The target is a type II toxin-antitoxin system RelE/ParE family toxin from Rhodobacterales.

Target sequence: MQVLAHPLLRRDIEGLAEHVHAVSGSADAARRRLREVHDLIEQVIENPSLGTSVGEALPGWRVRHGGRGRRITLVFRHDAEADEIHLALVSFGGEDWANRSPGRTTHFPDR

Starting nanobody, numbered sequentially along the chain: DVQLVESGGGLVQPGGSLRLSCAASESISENTLMAWYRQGPGEQRELVAVIYLGGFTNYADSVKGRFTISRDNAKNMVYLLMSNLRPEDTAVYYCNRRAGRPWGQGTQVTVSS

In silico complex, binder last:
């Protein structure tokens, strides 16, 4: 099984950290949120059937919430035929992950 | 496929240090999660360290504070710096993409007085 990140996933994670730092004034708070993001990624790698379906428009795509207060959202898909997990986006708080999801289902890097 | 070749293992005394290297045959995307694993005799391969997007890292509890994973994308290299080595760190060490295949030959680390 291989894990593939959408090219924009890094921007999502960096933006999350920058936002938390800006709002809290705390680099430690931002680091704790980053650990929560990566813990959520590891949970999905270990069990890709977690979370709920994004919907019929995006078959096979799932969403899982995590972190303190469930404020972190990861959108992903397990492609069982290719034996791959695709990580499409990360969002924080009230961000509209559902509207962002269709634009993240393509352009994953080569294996 | 990208080929990954581990090196830098050897025999070291307890408390010693080693730096393992992982050379990739091609450029490794910054968006690829890279990891070090190890396997002792008769044991299952276990995850030791992961380097994530943006350089965030995570470690197995048994090596926290002693091991450091890093990467140099310009050189197509991933490293594992091991400090304060203990006999229980004796294993064949492998690098790979997180959950990736196939496995390389690994590099043997032996910690013995």
């Amino acid at each position: 099984m291989q894990v593939l990140a959408h090219p924009l996933l890094r921007r999502d994670i960096e933006g999350l950290a920058e936002h938390v730092h800006a709002v809290s004034g705390s680099a430690d708070a931002a680091r704790r949120r980053l650990r929560e993001v990566h813990d959520l990624i590891e949970q999905v790698i270990e069990n890709p059937s977690l979370g709920t379906s994004v919907g019929e428009a995006l078959p096979g795509w799932r969403v899982r919430h995590g972190g303190r207060g469930r404020r972190i959202t990861l959108v992903f898909r397990h492609d069982a035929e290719a034996d791959e997990i695709h990580l499409a986006l990360v969002s924080f708080g009230g961000e509209d992950w559902a509207n962002r999801s269709p634009g993240r289902t393509t352009h994953f890097p080569d294996r | 496929d990208v080929q990954l070749v581990e090196s830098g293992g050897g025999l070291v005394q307890p408390g010693g240090s080693l730096r393992l290297s992982c050379a990739a045959s091609e450029s490794i995307s910054e968006n690829t999660l890279m990891a070090w694993y190890r396997q002792g005799p008769g044991e299952q391969r276990e995850l030791v360290a992961v380097i994530y997007l943006g350089g965030f890292t995570n470690y197995a509890d048994s090596v926290k504070g002693r091991f450091t994973i890093s990467r140099d994308n310009a050189k197509n290299m991933v490293y594992l710096l091991m400090s304060n080595l203990r006999p229980e760190d004796t294993a064949v060490y492998y690098c790979n993409r997180r959950a990736g295949r196939p496995w390389g030959q690994g590099t043997q680390v032996t910690v013995s007085s």

All structures and effects on binding described here are computed by a model, not measured.

The first round changes the nanobody's phenylalanine 56 to glycine, in CDR2. The phenylalanine ring lies against Leu34, Arg35 and His38 on a target helix. Predicted affinity falls, and the starting sequence remains the working design. The variant cannot be placed reliably on the target, probably because glycine leaves that patch of helix uncovered.

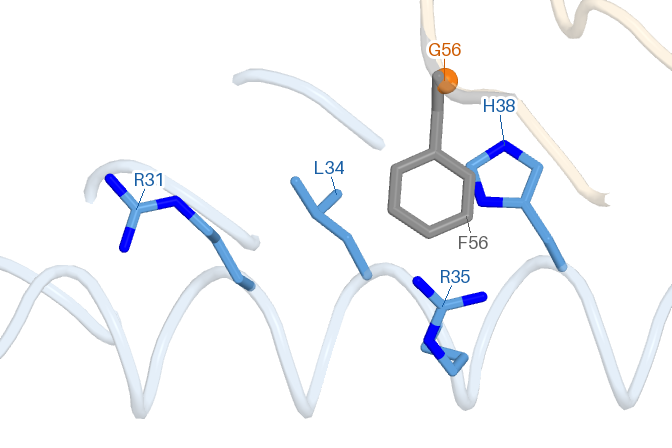
Phenylalanine 56 (gray) to glycine (orange), overlaid on the earlier pose, with target Arg31, Leu34, Arg35 and His38 in blue. Throughout, dashed lines are the polar contacts of just the one model drawn; the discussion ignores those that don't recur across predictions.

Next comes asparagine 58 to arginine, also in CDR2, where the asparagine hydrogen-bonds to target Arg35. The substitution is predicted to strengthen binding greatly and joins the working design. Arg58 forms a salt bridge with target Asp39 and rests against Glu42, while the binder's Leu53 loses its contact with target Ala5. A long, positive side chain seems well matched to this acidic stretch of helix.

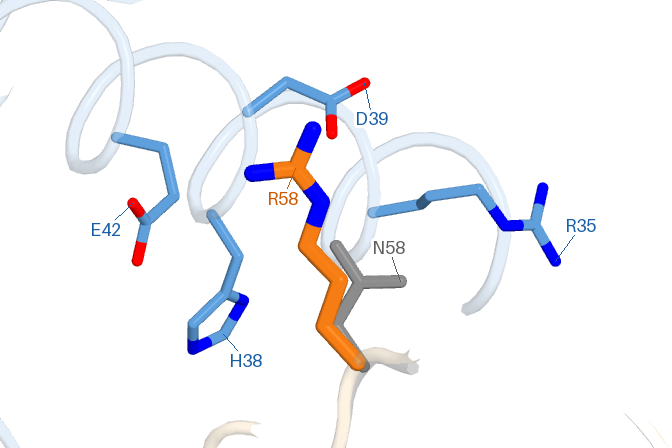
Asparagine 58 to arginine, with target Arg35, His38, Asp39 and Glu42.

Back at the ring that covers target Leu34, Arg35 and His38, this round changes phenylalanine 56 to tyrosine. Computed binding goes up, so the working design now carries Tyr56 and Arg58. The tyrosine stays against Leu34 and His38 but no longer packs against Arg35, and a salt bridge between binder Arg98 and target Glu46 is lost. A hydroxyl may suit a partly exposed site, but the contacts do not explain the gain.

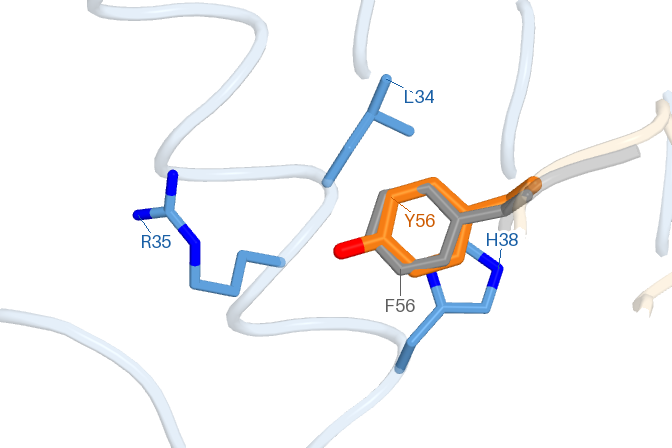
Phenylalanine 56 to tyrosine, with target Leu34, Arg35 and His38.

In CDR1, glutamate 30 to glutamine alters a residue that forms a salt bridge with target Arg10. The variant ranks lower and is set aside. Gln30 only grazes Arg10, although binder Leu53 regains target Ala5. Since glutamine is nearly the same size as glutamate but neutral, the missing charge is the likely cause.

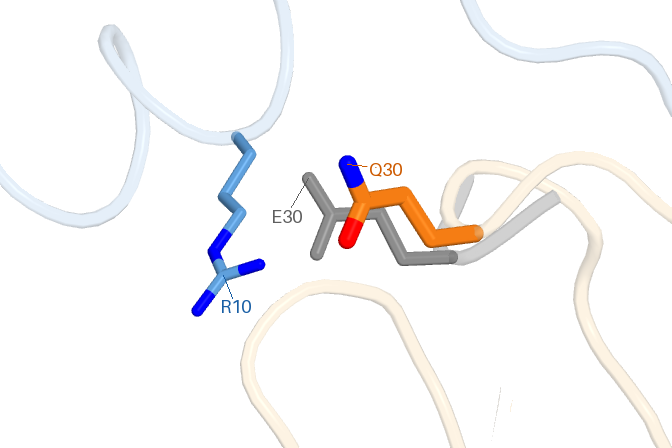
Glutamate 30 to glutamine, with target Arg10.

Alanine 99 to phenylalanine follows, in CDR3. The alanine sits against target Met1, and their backbones share a hydrogen bond. Predicted affinity falls sharply, and Ala99 stays. No dependable binding arrangement emerges. Backbone pairing requires the chains to come close, which may leave no room for a bulky ring.

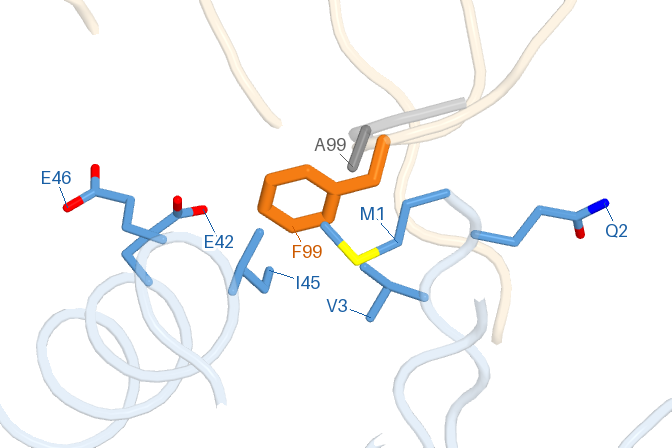
Alanine 99 to phenylalanine, overlaid on the earlier pose, with target Met1, Gln2, Val3, Glu42, Ile45 and Glu46.

Threonine 32 to valine changes a CDR1 residue with no consistent target contact. Computed binding is essentially unchanged, and the working design keeps threonine. Val32 brushes target Leu4, binder Asn31 gains packing and a backbone hydrogen bond with target Ala5, and binder Arg98 recovers its salt bridge to Glu46. Extra contacts in a model evidently need not add up to a better prediction.

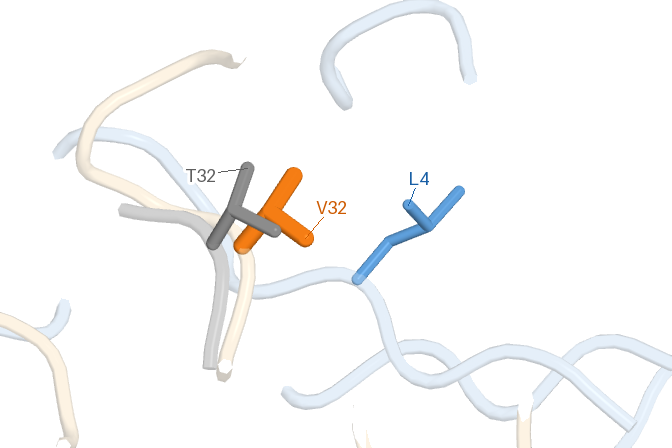
Threonine 32 to valine, with target Leu4.

The next substitution is glycine 54 to asparagine, at a CDR2 position in faint contact with target Arg10 and Glu14. It is predicted to weaken binding and is dropped. Asn54 does gain a hydrogen bond to target His38, so the contacts alone do not account for the result. Glycine may allow a loop shape or a close approach that a side chain makes harder.

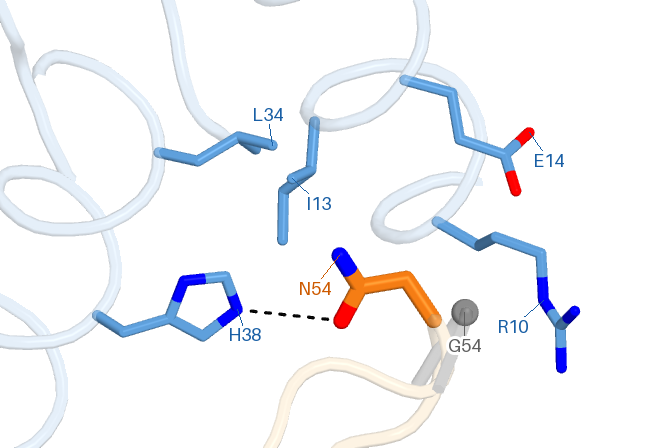
Glycine 54 to asparagine, with target Arg10, Ile13, Glu14, Leu34 and His38.

Tyrosine 52 to leucine replaces a CDR2 residue that lies against target His38 and Glu42 and hydrogen-bonds to that glutamate. The variant ranks far lower, so Tyr52 is retained. The model finds no convincing placement for it. Leucine has neither the flat ring nor the hydroxyl, and this round cannot separate the importance of the two.

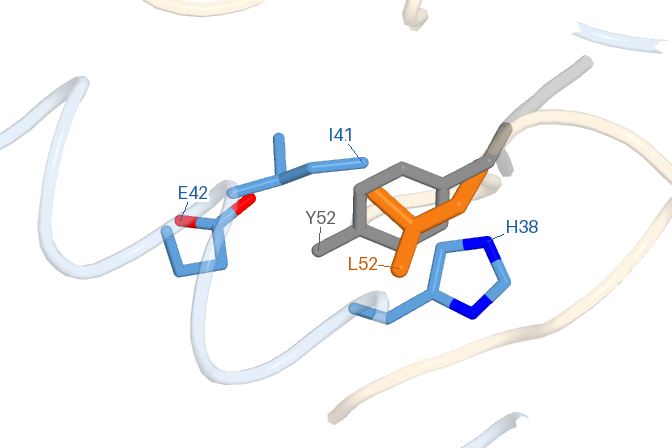
Tyrosine 52 to leucine, with target His38, Ile41 and Glu42.

Tyrosine 56 to serine puts a small polar group where the ring meets target Leu34 and His38. Computed binding goes down steeply, and the substitution is discarded. The complex has no well-defined arrangement. Serine also carries a hydroxyl, but on so short a side chain it apparently cannot stand in for tyrosine.

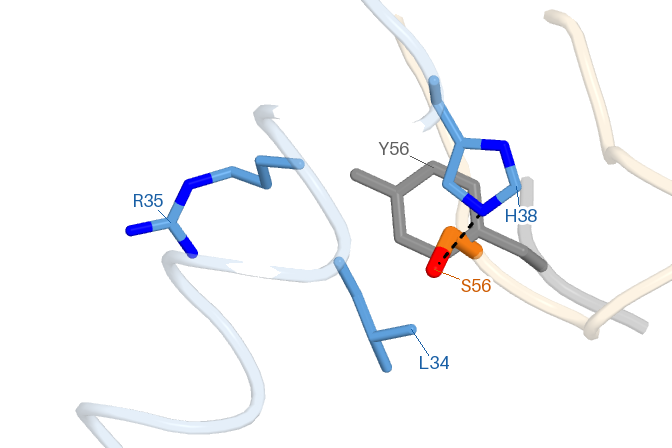
Tyrosine 56 to serine, with target Leu34, Arg35 and His38.

One position along, threonine 57 to aspartate changes a residue that makes no lasting contact with the target. This is predicted to diminish binding greatly, and threonine stays. Asp57 does not engage the target either, but its neighbours change: Tyr56 gains packing against target Arg35, and Arg58 loses its packing against Glu42. The added negative charge might distract Arg58 or be unwelcome near the acidic helix, or aspartate might disturb the local backbone.

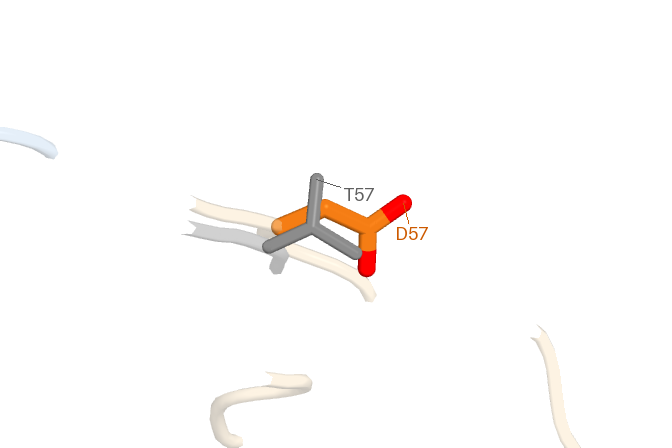
Threonine 57 to aspartate, with no target residue near enough to be drawn.

Tyrosine 56 to leucine offers target Leu34 and His38 a branched hydrophobic group in place of the ring they touch. Predicted affinity falls a long way, leaving the working design as it is. The variant has no trustworthy docked position. Hydrophobicity alone seems insufficient here, and the broad face of an aromatic ring probably matters.

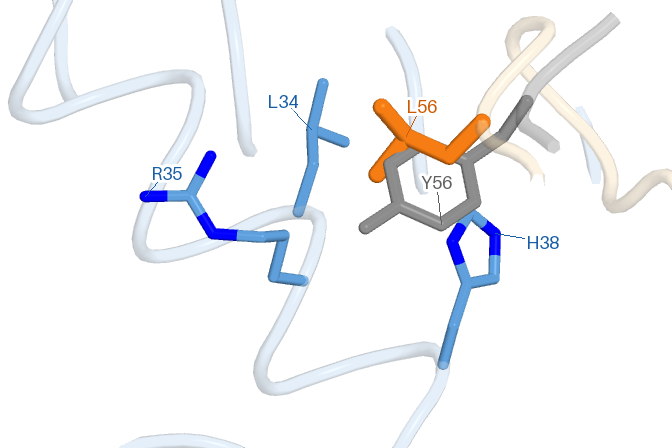
Tyrosine 56 to leucine, with target Leu34, Arg35 and His38.

In CDR1, leucine 33 to valine shortens a side chain that lightly touches target Val3, Ile41 and Ile45. The variant ranks much lower and is not kept. Val33 retains only a slight contact with Val3, while binder Leu53 picks up target Ala5. Leucine's reach may help fill a hydrophobic space or support the nearby loops, so even light contacts deserve attention.

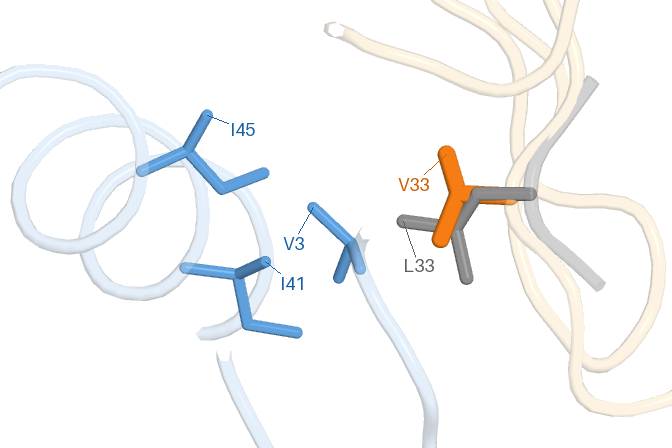
Leucine 33 to valine, with target Val3, Ile41 and Ile45.

Tyrosine 56 to glycine removes the side chain resting on target Leu34 and His38. The substitution is predicted to weaken binding severely, and Tyr56 remains. As in the first round, glycine gives no reliable complex. Together with serine and leucine, it suggests that this position needs an aromatic ring.

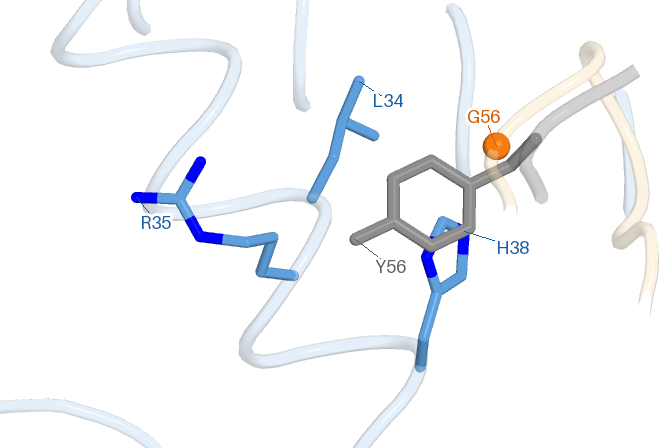
Tyrosine 56 to glycine, with target Leu34, Arg35 and His38.

Leucine 53 to tyrosine enlarges a CDR2 residue nestled against Leu9 and Arg10 on the target's first helix. Computed binding goes down markedly, so leucine is kept. Yet Tyr53 holds those contacts and adds target Ala5 and Ile13. Binder Asn31 also gains packing and a backbone hydrogen bond with Ala5, and binder Leu33 settles against target Val3. These contacts do not explain the loss, though fitting the larger ring may introduce strain.

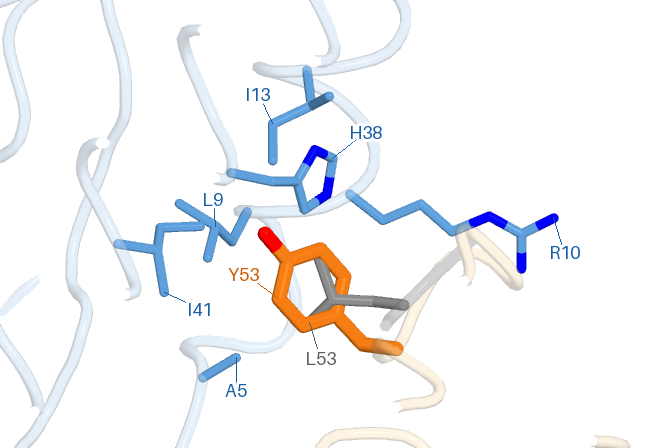
Leucine 53 to tyrosine, with target Ala5, Leu9, Arg10, Ile13, His38 and Ile41.

Asparagine 31 to isoleucine alters a CDR1 residue that skims target Ala5, His6, Pro7 and Arg10. Predicted affinity falls heavily, and Asn31 stays. The model is unsure where this variant sits. A branched, nonpolar side chain may fit poorly so near the target's backbone, or may change the shape of CDR1.

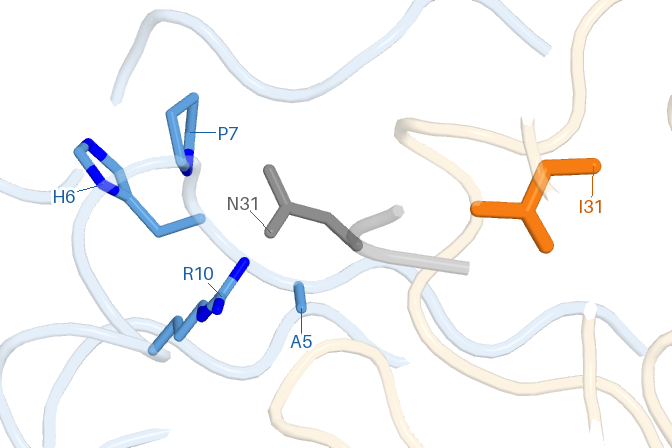
Asparagine 31 to isoleucine, overlaid on the earlier pose, with target Ala5, His6, Pro7 and Arg10.

In CDR3, arginine 98 to lysine changes a residue that forms a salt bridge with target Glu42 and leans on Ile45. It is predicted to diminish binding substantially and is not adopted. No secure placement is found. Because lysine keeps the positive charge, the site probably depends on arginine's longer reach or its flat, hydrogen-bonding guanidinium group.

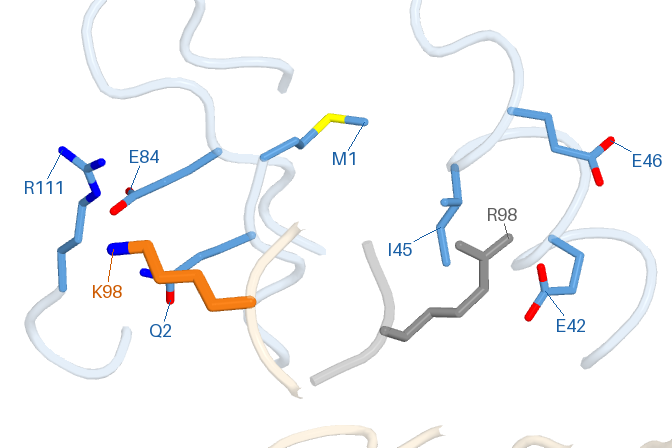
Arginine 98 to lysine, overlaid on the earlier pose, with target residues including Met1, Gln2, Glu42, Ile45 and Glu46.

Arginine 58 to asparagine restores the starting residue, now alongside Tyr56. In the working design, the arginine pairs with target Asp39, lies against Glu42 and hydrogen-bonds to the backbone of His38. The variant ranks far lower, and Arg58 is retained. Asn58 makes no persistent target contact, even with its former partner Arg35, while binder Leu53 regains target Ala5. Arginine's predicted advantage thus holds with either ring at position 56, likely because it reaches the acidic patch.

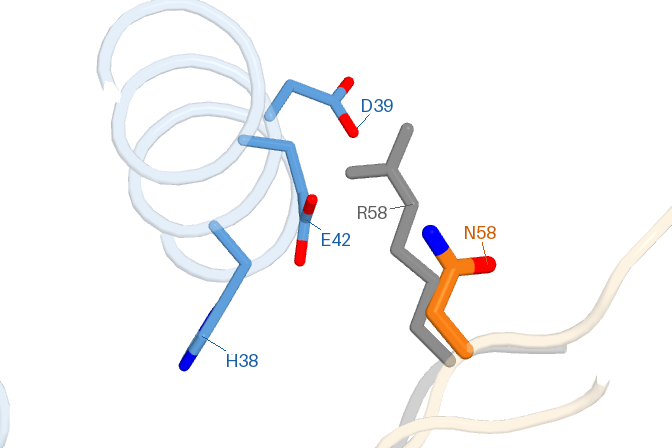
Arginine 58 to asparagine, with target His38, Asp39 and Glu42.

The best design overall combines asparagine 58 to arginine with phenylalanine 56 to tyrosine. It ranks far higher than the start, although its interface is predicted with only moderate confidence.

Final sequence: DVQLVESGGGLVQPGGSLRLSCAASESISENTLMAWYRQGPGEQRELVAVIYLGGYTRYADSVKGRFTISRDNAKNMVYLLMSNLRPEDTAVYYCNRRAGRPWGQGTQVTVSS

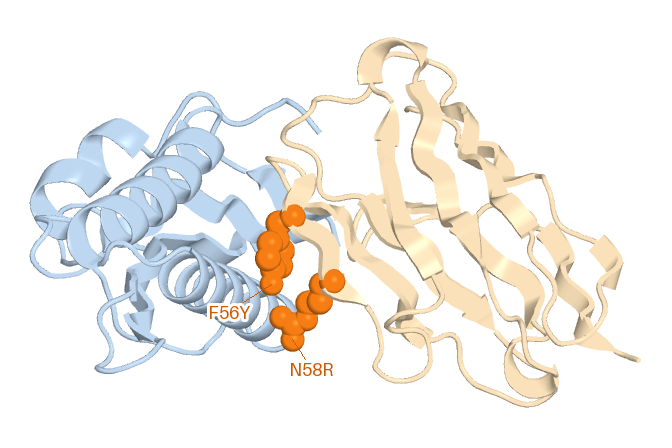
The final complex, with the target in pale blue, the nanobody in pale orange, and its Tyr56 and Arg58 side chains as orange spheres.

The predictions favor a binder that meets the target helix from Leu34 to Ile45 with aromatic rings and arginines. Binder position 56 does best with a ring over target Leu34 and His38, preferably tyrosine, and position 52 with a tyrosine that reaches His38 and Glu42. Arginines at 58 and 98 pair with target Asp39 and Glu42, respectively.

Around this core, the predictions favor a negative charge at binder position 30 for target Arg10, leucines at 33 and 53, asparagine at 31 and glycine at 54. In CDR3, a small Ala99 and its neighbour Gly100 hydrogen-bond to the backbone of target Met1, and Arg97 engages target Gln2, though positions 97 and 100 are untested. The changes to avoid are losing the ring at 52 or 56, adding a bulky ring at 53 or 99, shortening Leu33, placing aspartate at 57, and trading the arginine at 58 or 98 for something shorter, even a lysine in the case of 98.